# Side-chain replacements in a minibinder against RaiA

A helical tyrosine stands at the centre of the site studied here on the ribosome-associated translation inhibitor RaiA from Lentisphaerota. An 89-residue minibinder lies across this tyrosine and the surrounding surface, mainly using its second and fourth helices.

The target sequence, which may be one domain of the protein: MSVTISVKNGNISETLKEYAQNKAAKLIEDFPRITTVTIVLDMQKTRSKAEIIVRAKQTDIEADAETYDMYESVDTIIEKAYAQLKKQHDKITEHRKA

The starting binder: MSRRLTEEEYEEYRREQRREARELSPDERRTRFGNVSLDYAAFLSARGYSHDALRDEVVEDGRGFGASEAVIRENLAILARLLRKHAFP

Modelled complex:
């Protein structure tokens, strides 16, 4: 399992990097089928964009968010990824009757 | 592993960001204020500072960036949501 934080434009602080890493680690704890998590941060002049790409054994998901604040954008993509992963988890569990 | 900043280094960074913001448009300044202030709040949270201390620093940054009272309140609402979700360590 691996977490990658990538910066497309601008610079990020070590604090923001640690924040994103910790959020991704919690996601992996809740969904052990995850193999990689990539978070891409784009620090534009008027917008803070975050994107998450999650690779798992049976599915891949992605989400993005764009706000004034990178911490809110990171929080939002994690919430979106969680929702998508839970939906896929529930679908897998439902089909195990066979 | 990236090098962590000391509190003194972080204070210098904040002063530089406030200075640079004087040359930015209002929208750019708003974004810079949001990112710098919440970044520092996260830094202080990791060091065990109280939620009141975090809020005080966001207000101080707002004053230093020349943000309106409304913009400061909006940024404080974001902080409150992050704290309620236990998003900061």
């Amino acid at each position: 399992m691996s977490v990658t934080i990538s910066v497309k434009n601008g610079n990020i602080s070590e604090t923001l990097k640690e924040y994103a890493q910790n959020k991704a680690a919690k996601l992996i704890e809740d969904f052990p089928r995850i193999t990689t998590v990539t978070i891409v941060l784009d620090m534009q002049k008027t917008r803070s964009k975050a994107e998450i790409i999650v690779r798992a054994k049976q599915t891949d998901i992605e989400a993005d968010a764009e706000t004034y604040d990178m911490y809110e954008s990171v929080d939002t993509i994690i919430e979106k990824a969680y929702a998508q992963l839970k939906k896929q988890h529930d679908k897998i569990t439902e089909h195990r009757k066979a | 592993m990236s090098r962590r900043l000391t509190e003194e280094e972080y204070e210098e960074y904040r002063r530089e960001q406030r200075r640079e913001a004087r040359e930015l448009s209002p929208d750019e300044r708003r974004t810079r204020f949001g990112n710098v202030s919440l970044d520092y709040a996260a830094f202080l949270s990791a060091r065990g500072y109280s939620h009141d201390a975090l809020r005080d620093e966001v207000v101080e940054d707002g004053r230093g960036f020349g943000a309106s009272e409304a913009v400061i309140r909006e940024n404080l609402a974001i902080l409150a949501r992050l704290l309620r979700k236990h998003a900061f360590p």

The central residue is target Tyr71, initially touched by binder Leu38, Asp39, Ala42 and Phe88. Binder helix 2 also meets the target's strand and loop segment from Met43 to Ser48 and its loop residues Tyr68 and Asp69, while helix 4 faces the acidic target residues Glu72 and Asp75. All structures and effects are computed rather than measured, with each effect resting on how a predicted interface is rated. Each mutant is made from the running best and compared with it.

Mutant 1. R30F replaces an arginine in binder helix 2 that lies against target Tyr68. The predicted effect is negative, and the starting design remains the running best. The mutant cannot be placed reliably on the target, so its contacts are unknown. A rigid, neutral ring may be a poor substitute for a flexible, positive side chain near target Asp69.

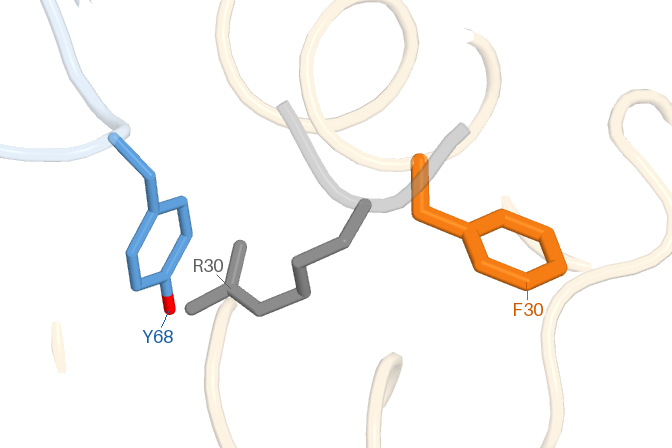
R30F is shown with target Tyr68, the old side chain in gray, the new one in orange and the target in blue. Throughout, dashed lines are the polar contacts of just the one model drawn; the text counts only contacts that most of the models share.

Mutant 2. N75M changes an asparagine in binder helix 4 that has no consistent contact with the target. Computed binding goes up, and the replacement is carried forward. Met75 rests against target Asp69, which also gains a salt bridge to binder Arg30. The longer methionine probably fills space that asparagine leaves open, and it may help position the aspartate for pairing.

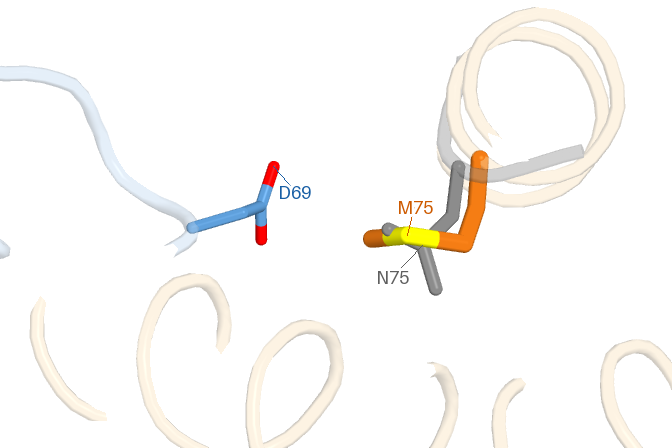
N75M is shown beside target Asp69.

Mutant 3. T31Q alters a threonine in binder helix 2 that touches target Lys45, Thr46 and Tyr68 and hydrogen bonds to the Thr46 backbone. This mutant ranks far better and becomes the running best. Gln31 hydrogen bonds to target Ser48 and to the backbone of Gln44 and Arg47, while lying against Thr46, Arg47 and Tyr68. Binder Asp27 also gains packing with Tyr68. Glutamine's length likely lets its amide, both a donor and an acceptor, reach the loop backbone without giving up the tyrosine.

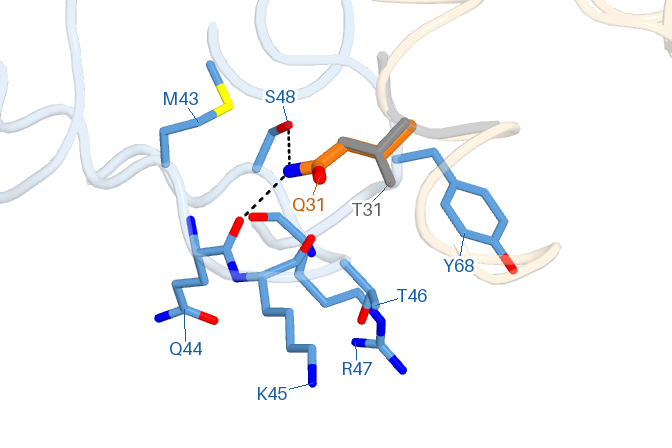
T31Q is shown with target Met43 through Ser48 and Tyr68.

Mutant 4. N35T falls one turn further along binder helix 2, where asparagine touches target Met43 and hydrogen bonds to Ser48 and the backbone of Tyr68 and Met70. The replacement is predicted to be very harmful and is dropped. Thr35 only grazes target Met43 and Asp69. Elsewhere, binder Arg4 loses its salt bridge to target Glu18, binder Tyr10 its hydrogen bond to target Thr15, and binder Gln31 its packing with target Arg47. Threonine seems too short to link the target segments as the amide does, which may let the binder shift.

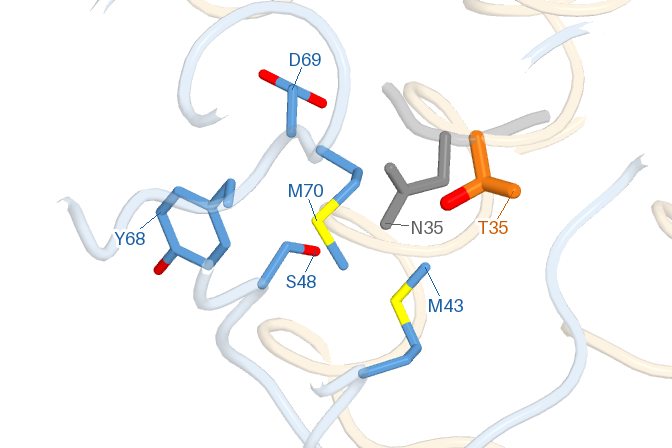
N35T is shown with target Met43, Ser48, Tyr68, Asp69 and Met70.

Mutant 5. A42V enlarges an alanine in binder helix 2 that contacts target Tyr71. The predicted effect is positive, so Val42 joins Met75 and Gln31 in the running best. Valine reaches target Thr15 and Tyr19 as well as Tyr71, and binder Asp39 gains contact with Thr15. The added nonpolar packing apparently outweighs the loss of the hydrogen bond from binder Asn35 to the target Tyr68 backbone.

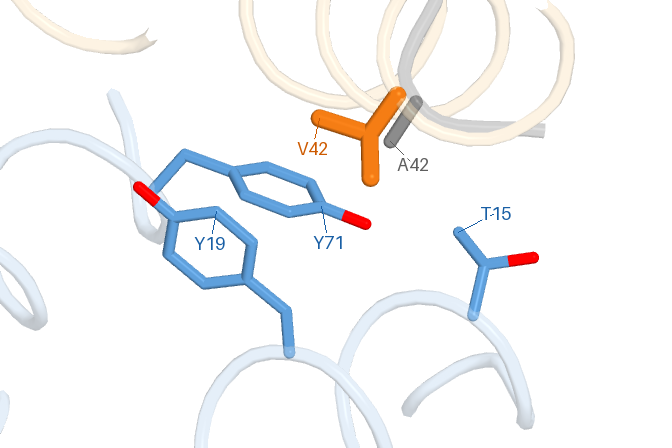
A42V is shown among target Thr15, Tyr19 and Tyr71.

Mutant 6. R3H lies in the binder's N-terminal loop, where arginine only brushes target Glu14. Computed binding is essentially unchanged, and the running best keeps Arg3. His3 finds no lasting partner on the target, suggesting that the original glancing contact contributes little.

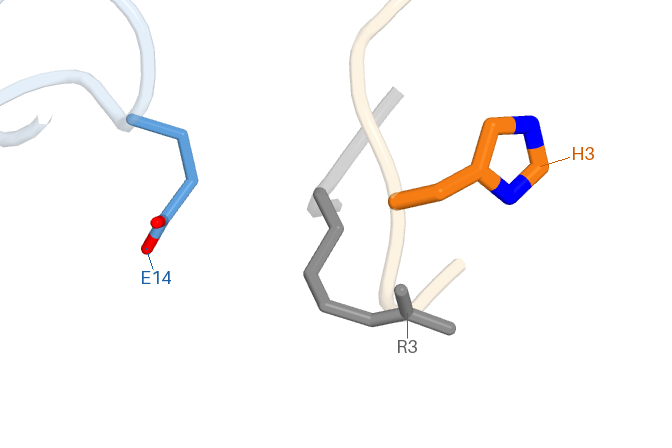
R3H is shown beside target Glu14.

Mutant 7. A87W puts tryptophan in the binder's C-terminal loop. Ala87 touches target Tyr19 in the starting design but has no persistent contact in the running best. The mutant ranks about the same and is not retained. Trp87 makes only slight contact with target Lys26, and a large ring presumably adds little without a surface to bury it against.

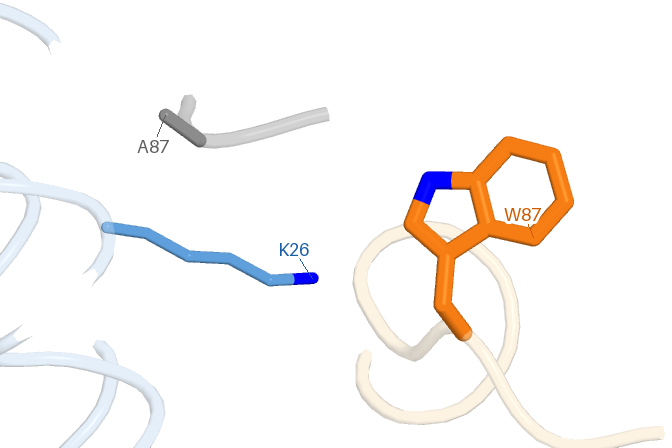
A87W is shown with target Lys26, the old binder superimposed on the new pose.

Mutant 8. N35R replaces the binder's helix 2 asparagine, which now touches target Met43 and hydrogen bonds to Ser48 and the Met70 backbone. Computed binding goes down sharply, and Asn35 stays. No dependable model of the complex emerges. Since both the shorter threonine and the longer, charged arginine fare badly, the position probably needs the size and bonding geometry of a small amide.

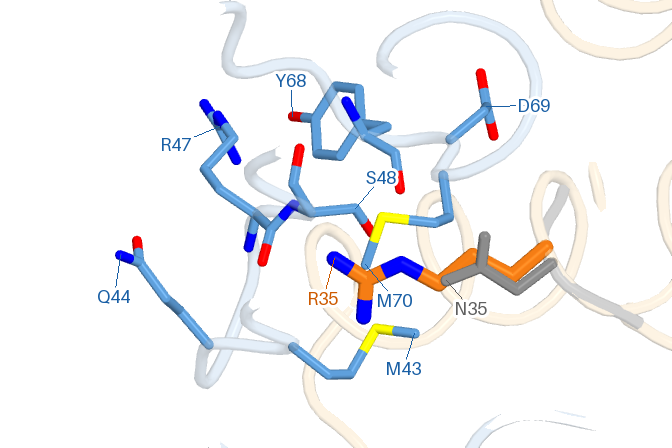
N35R is superimposed on the earlier design's pose, with target Met43, Gln44, Arg47, Ser48 and Tyr68 through Met70.

Mutant 9. F88Y adds a hydroxyl to a phenylalanine in the binder's C-terminal loop, which in the running best lies against target Tyr82. The replacement is predicted to be harmless but brings no gain, so it is left out. Tyr88 holds no regular contact with the target, implying that the packing it gives up is of little value.

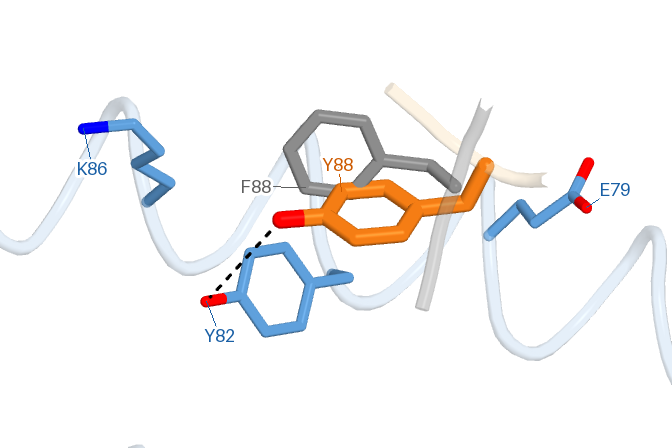
F88Y is shown with target Glu79, Tyr82 and Lys86.

Mutant 10. P89N changes the binder's last residue, a proline in marginal contact with target Glu79. The predicted effect is neutral, and the running best is unchanged. Asn89 skims target Lys26 instead. The end of the chain seems too loosely engaged for either the rigid proline or the polar amide to matter.

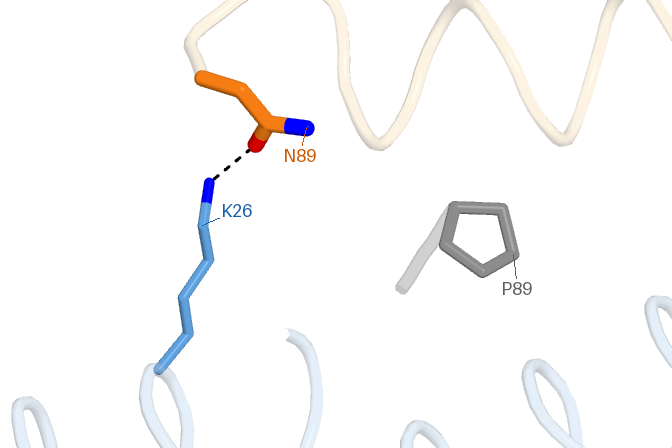
P89N is shown with target Lys26, the old binder superimposed on the new pose.

Mutant 11. L82Y replaces a leucine in binder helix 4 that sits against target Tyr71 and Asp75. The mutant ranks far worse and is discarded. Its position on the target is too uncertain for contacts to be assigned. One plausible explanation is that the long, flat tyrosine does not fit the space occupied by a branched aliphatic side chain.

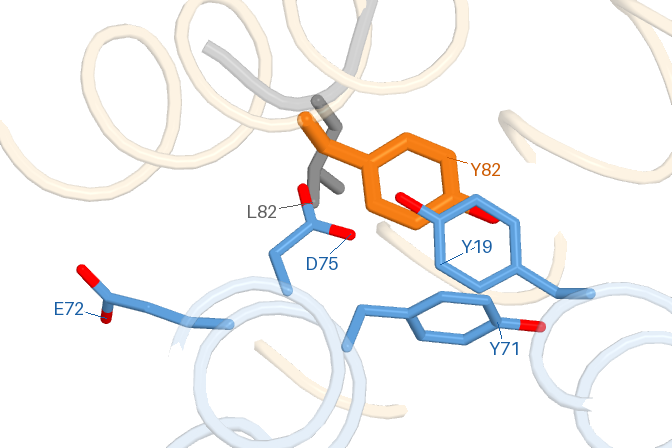
L82Y is superimposed on the earlier design's pose, with target Tyr19, Tyr71, Glu72 and Asp75.

Mutant 12. Q31L exchanges the binder's helix 2 glutamine, which hydrogen bonds to target Ser48 and the backbone of Gln44 and Arg47 and touches Thr46, Arg47 and Tyr68. Computed binding goes down, so Gln31 is kept. Leu31 lies against target Met43, Thr46 and Arg47, but the hydrogen bonds and the Tyr68 contact disappear. Binder Val42 also loses contact with target Tyr19, as does binder Leu82 with target Asp75. Nonpolar packing apparently cannot make up for these losses.

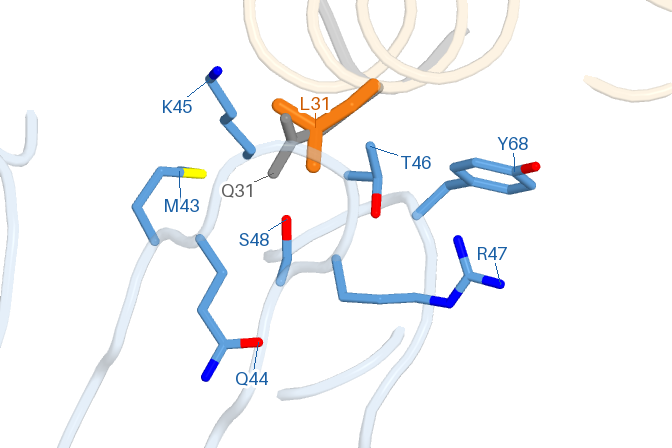
Q31L is shown with target Met43 through Ser48 and Tyr68.

Mutant 13. Q31N shortens the same binder glutamine, which spans target Tyr68 and the Gln44 to Ser48 segment, by one methylene group. The predicted effect is strongly negative, and the running best stands. Asn31 still hydrogen bonds to target Ser48 and the backbone of Gln44 and Arg47, adds a bond to the Lys45 backbone, and touches Lys45, Thr46 and Arg47. Like leucine, however, it misses Tyr68, whereas the original threonine reaches Tyr68 but lacks this bonding pattern. Glutamine may be favored because it provides both, although the contacts do not explain why asparagine costs more than leucine.

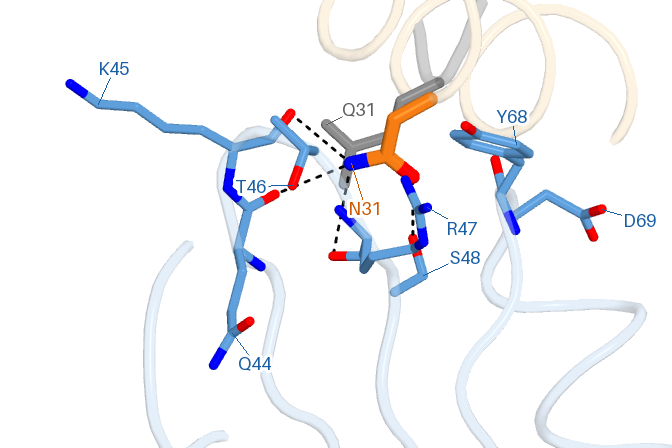
Q31N is shown with target Gln44 through Ser48, Tyr68 and Asp69.

Mutant 14. F88I puts a branched aliphatic side chain in place of the binder loop phenylalanine that touches target Tyr82. Computed binding stays about level, and the replacement is not adopted. Like Tyr88, Ile88 has no sustained target contact, which supports the inference that this position carries little of the interface.

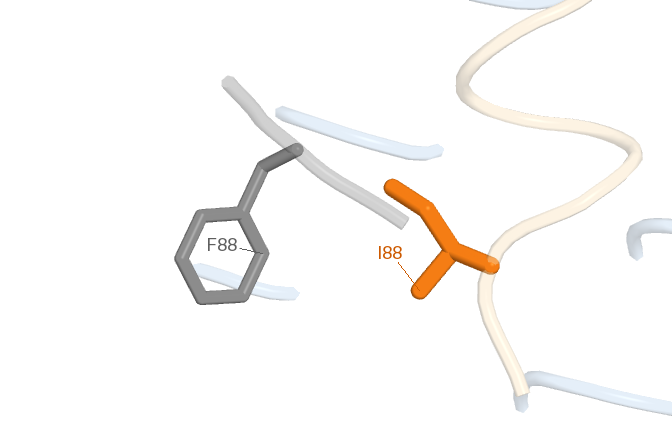
F88I is shown with the old binder superimposed on the new pose and no target residue near enough to draw.

Mutant 15. L82F substitutes phenylalanine for the binder's helix 4 leucine, which contacts target Tyr71 and Asp75. It is predicted to be very harmful, and Leu82 remains. Phe82 keeps those partners and adds target Tyr19 and Glu72, while binder Asn35 regains its hydrogen bond to the target Tyr68 backbone. These contacts do not account for the decline. Taken with L82Y, the result suggests that the difficulty lies in aromatic bulk or shape, with or without a hydroxyl.

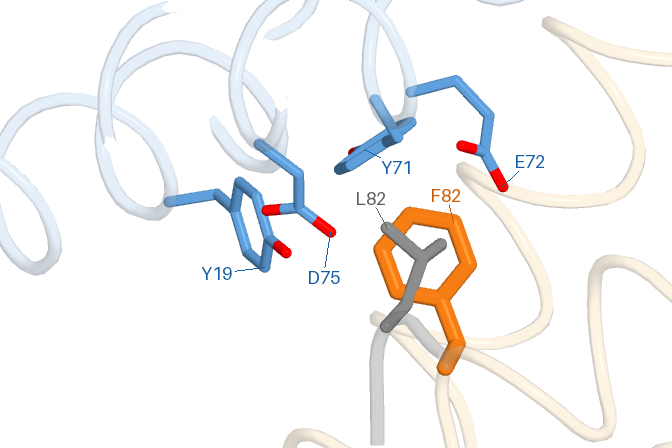
L82F is shown with target Tyr19, Tyr71, Glu72 and Asp75.

Mutant 16. R30I replaces the binder's helix 2 arginine, which rests on target Tyr68 and now forms a salt bridge with Asp69. The mutant ranks far worse, and Arg30 is retained. As with R30F, the prediction does not settle on a trustworthy arrangement. Both replacements remove a long, positive side chain, so reach and charge probably matter more here than hydrophobic surface.

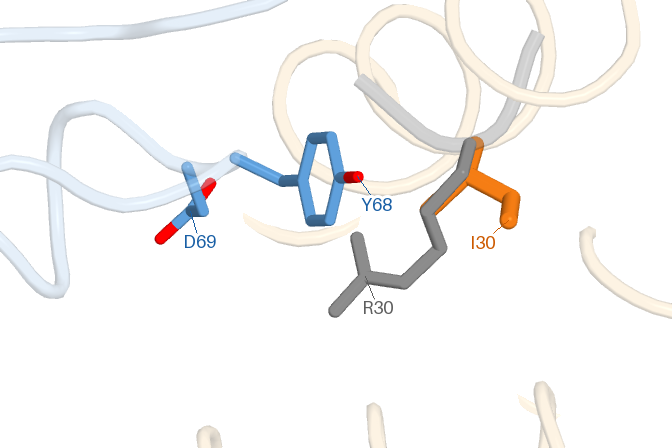
R30I is shown with target Tyr68 and Asp69.

The best design overall is T31Q/A42V/N75M. It ranks far better than the starting binder, and its interface is predicted with confidence.

Its sequence: MSRRLTEEEYEEYRREQRREARELSPDERRQRFGNVSLDYAVFLSARGYSHDALRDEVVEDGRGFGASEAVIREMLAILARLLRKHAFP

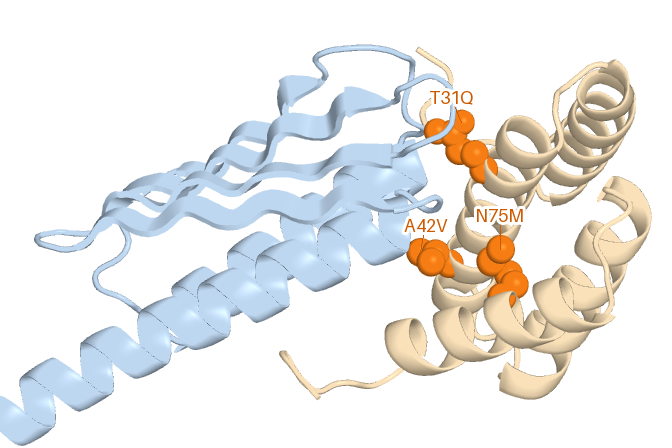
The whole final complex is shown with the target in pale blue, the binder in pale orange and the side chains of T31Q/A42V/N75M as orange spheres.

The predictions favor a binder whose helix 2 presents polar side chains of the proper length to the target's loops. Glutamine at binder position 31 bonds to Ser48 and the neighboring target backbone while touching Tyr68. Asparagine at 35 links target Ser48 to the Met70 backbone, and arginine at 30 lies on target Tyr68 and pairs with Asp69. Beside these, the predictions favor nonpolar side chains of moderate size: valine at 42 against target Thr15, Tyr19 and Tyr71, methionine at 75 against Asp69, and leucine at 82 against Tyr71 and Asp75. Binder Leu38 and Asp39 on target Tyr71, and binder Ile78 and Arg81 on target Glu72, also belong to the modelled interface, though no mutant tests them.

The replacements tried at binder positions 3, 87, 88 and 89 make little predicted difference. The choices to avoid, according to the predictions, are hydrophobic residues at 30, shorter or nonpolar ones at 31, threonine or arginine at 35, and aromatic rings at 82.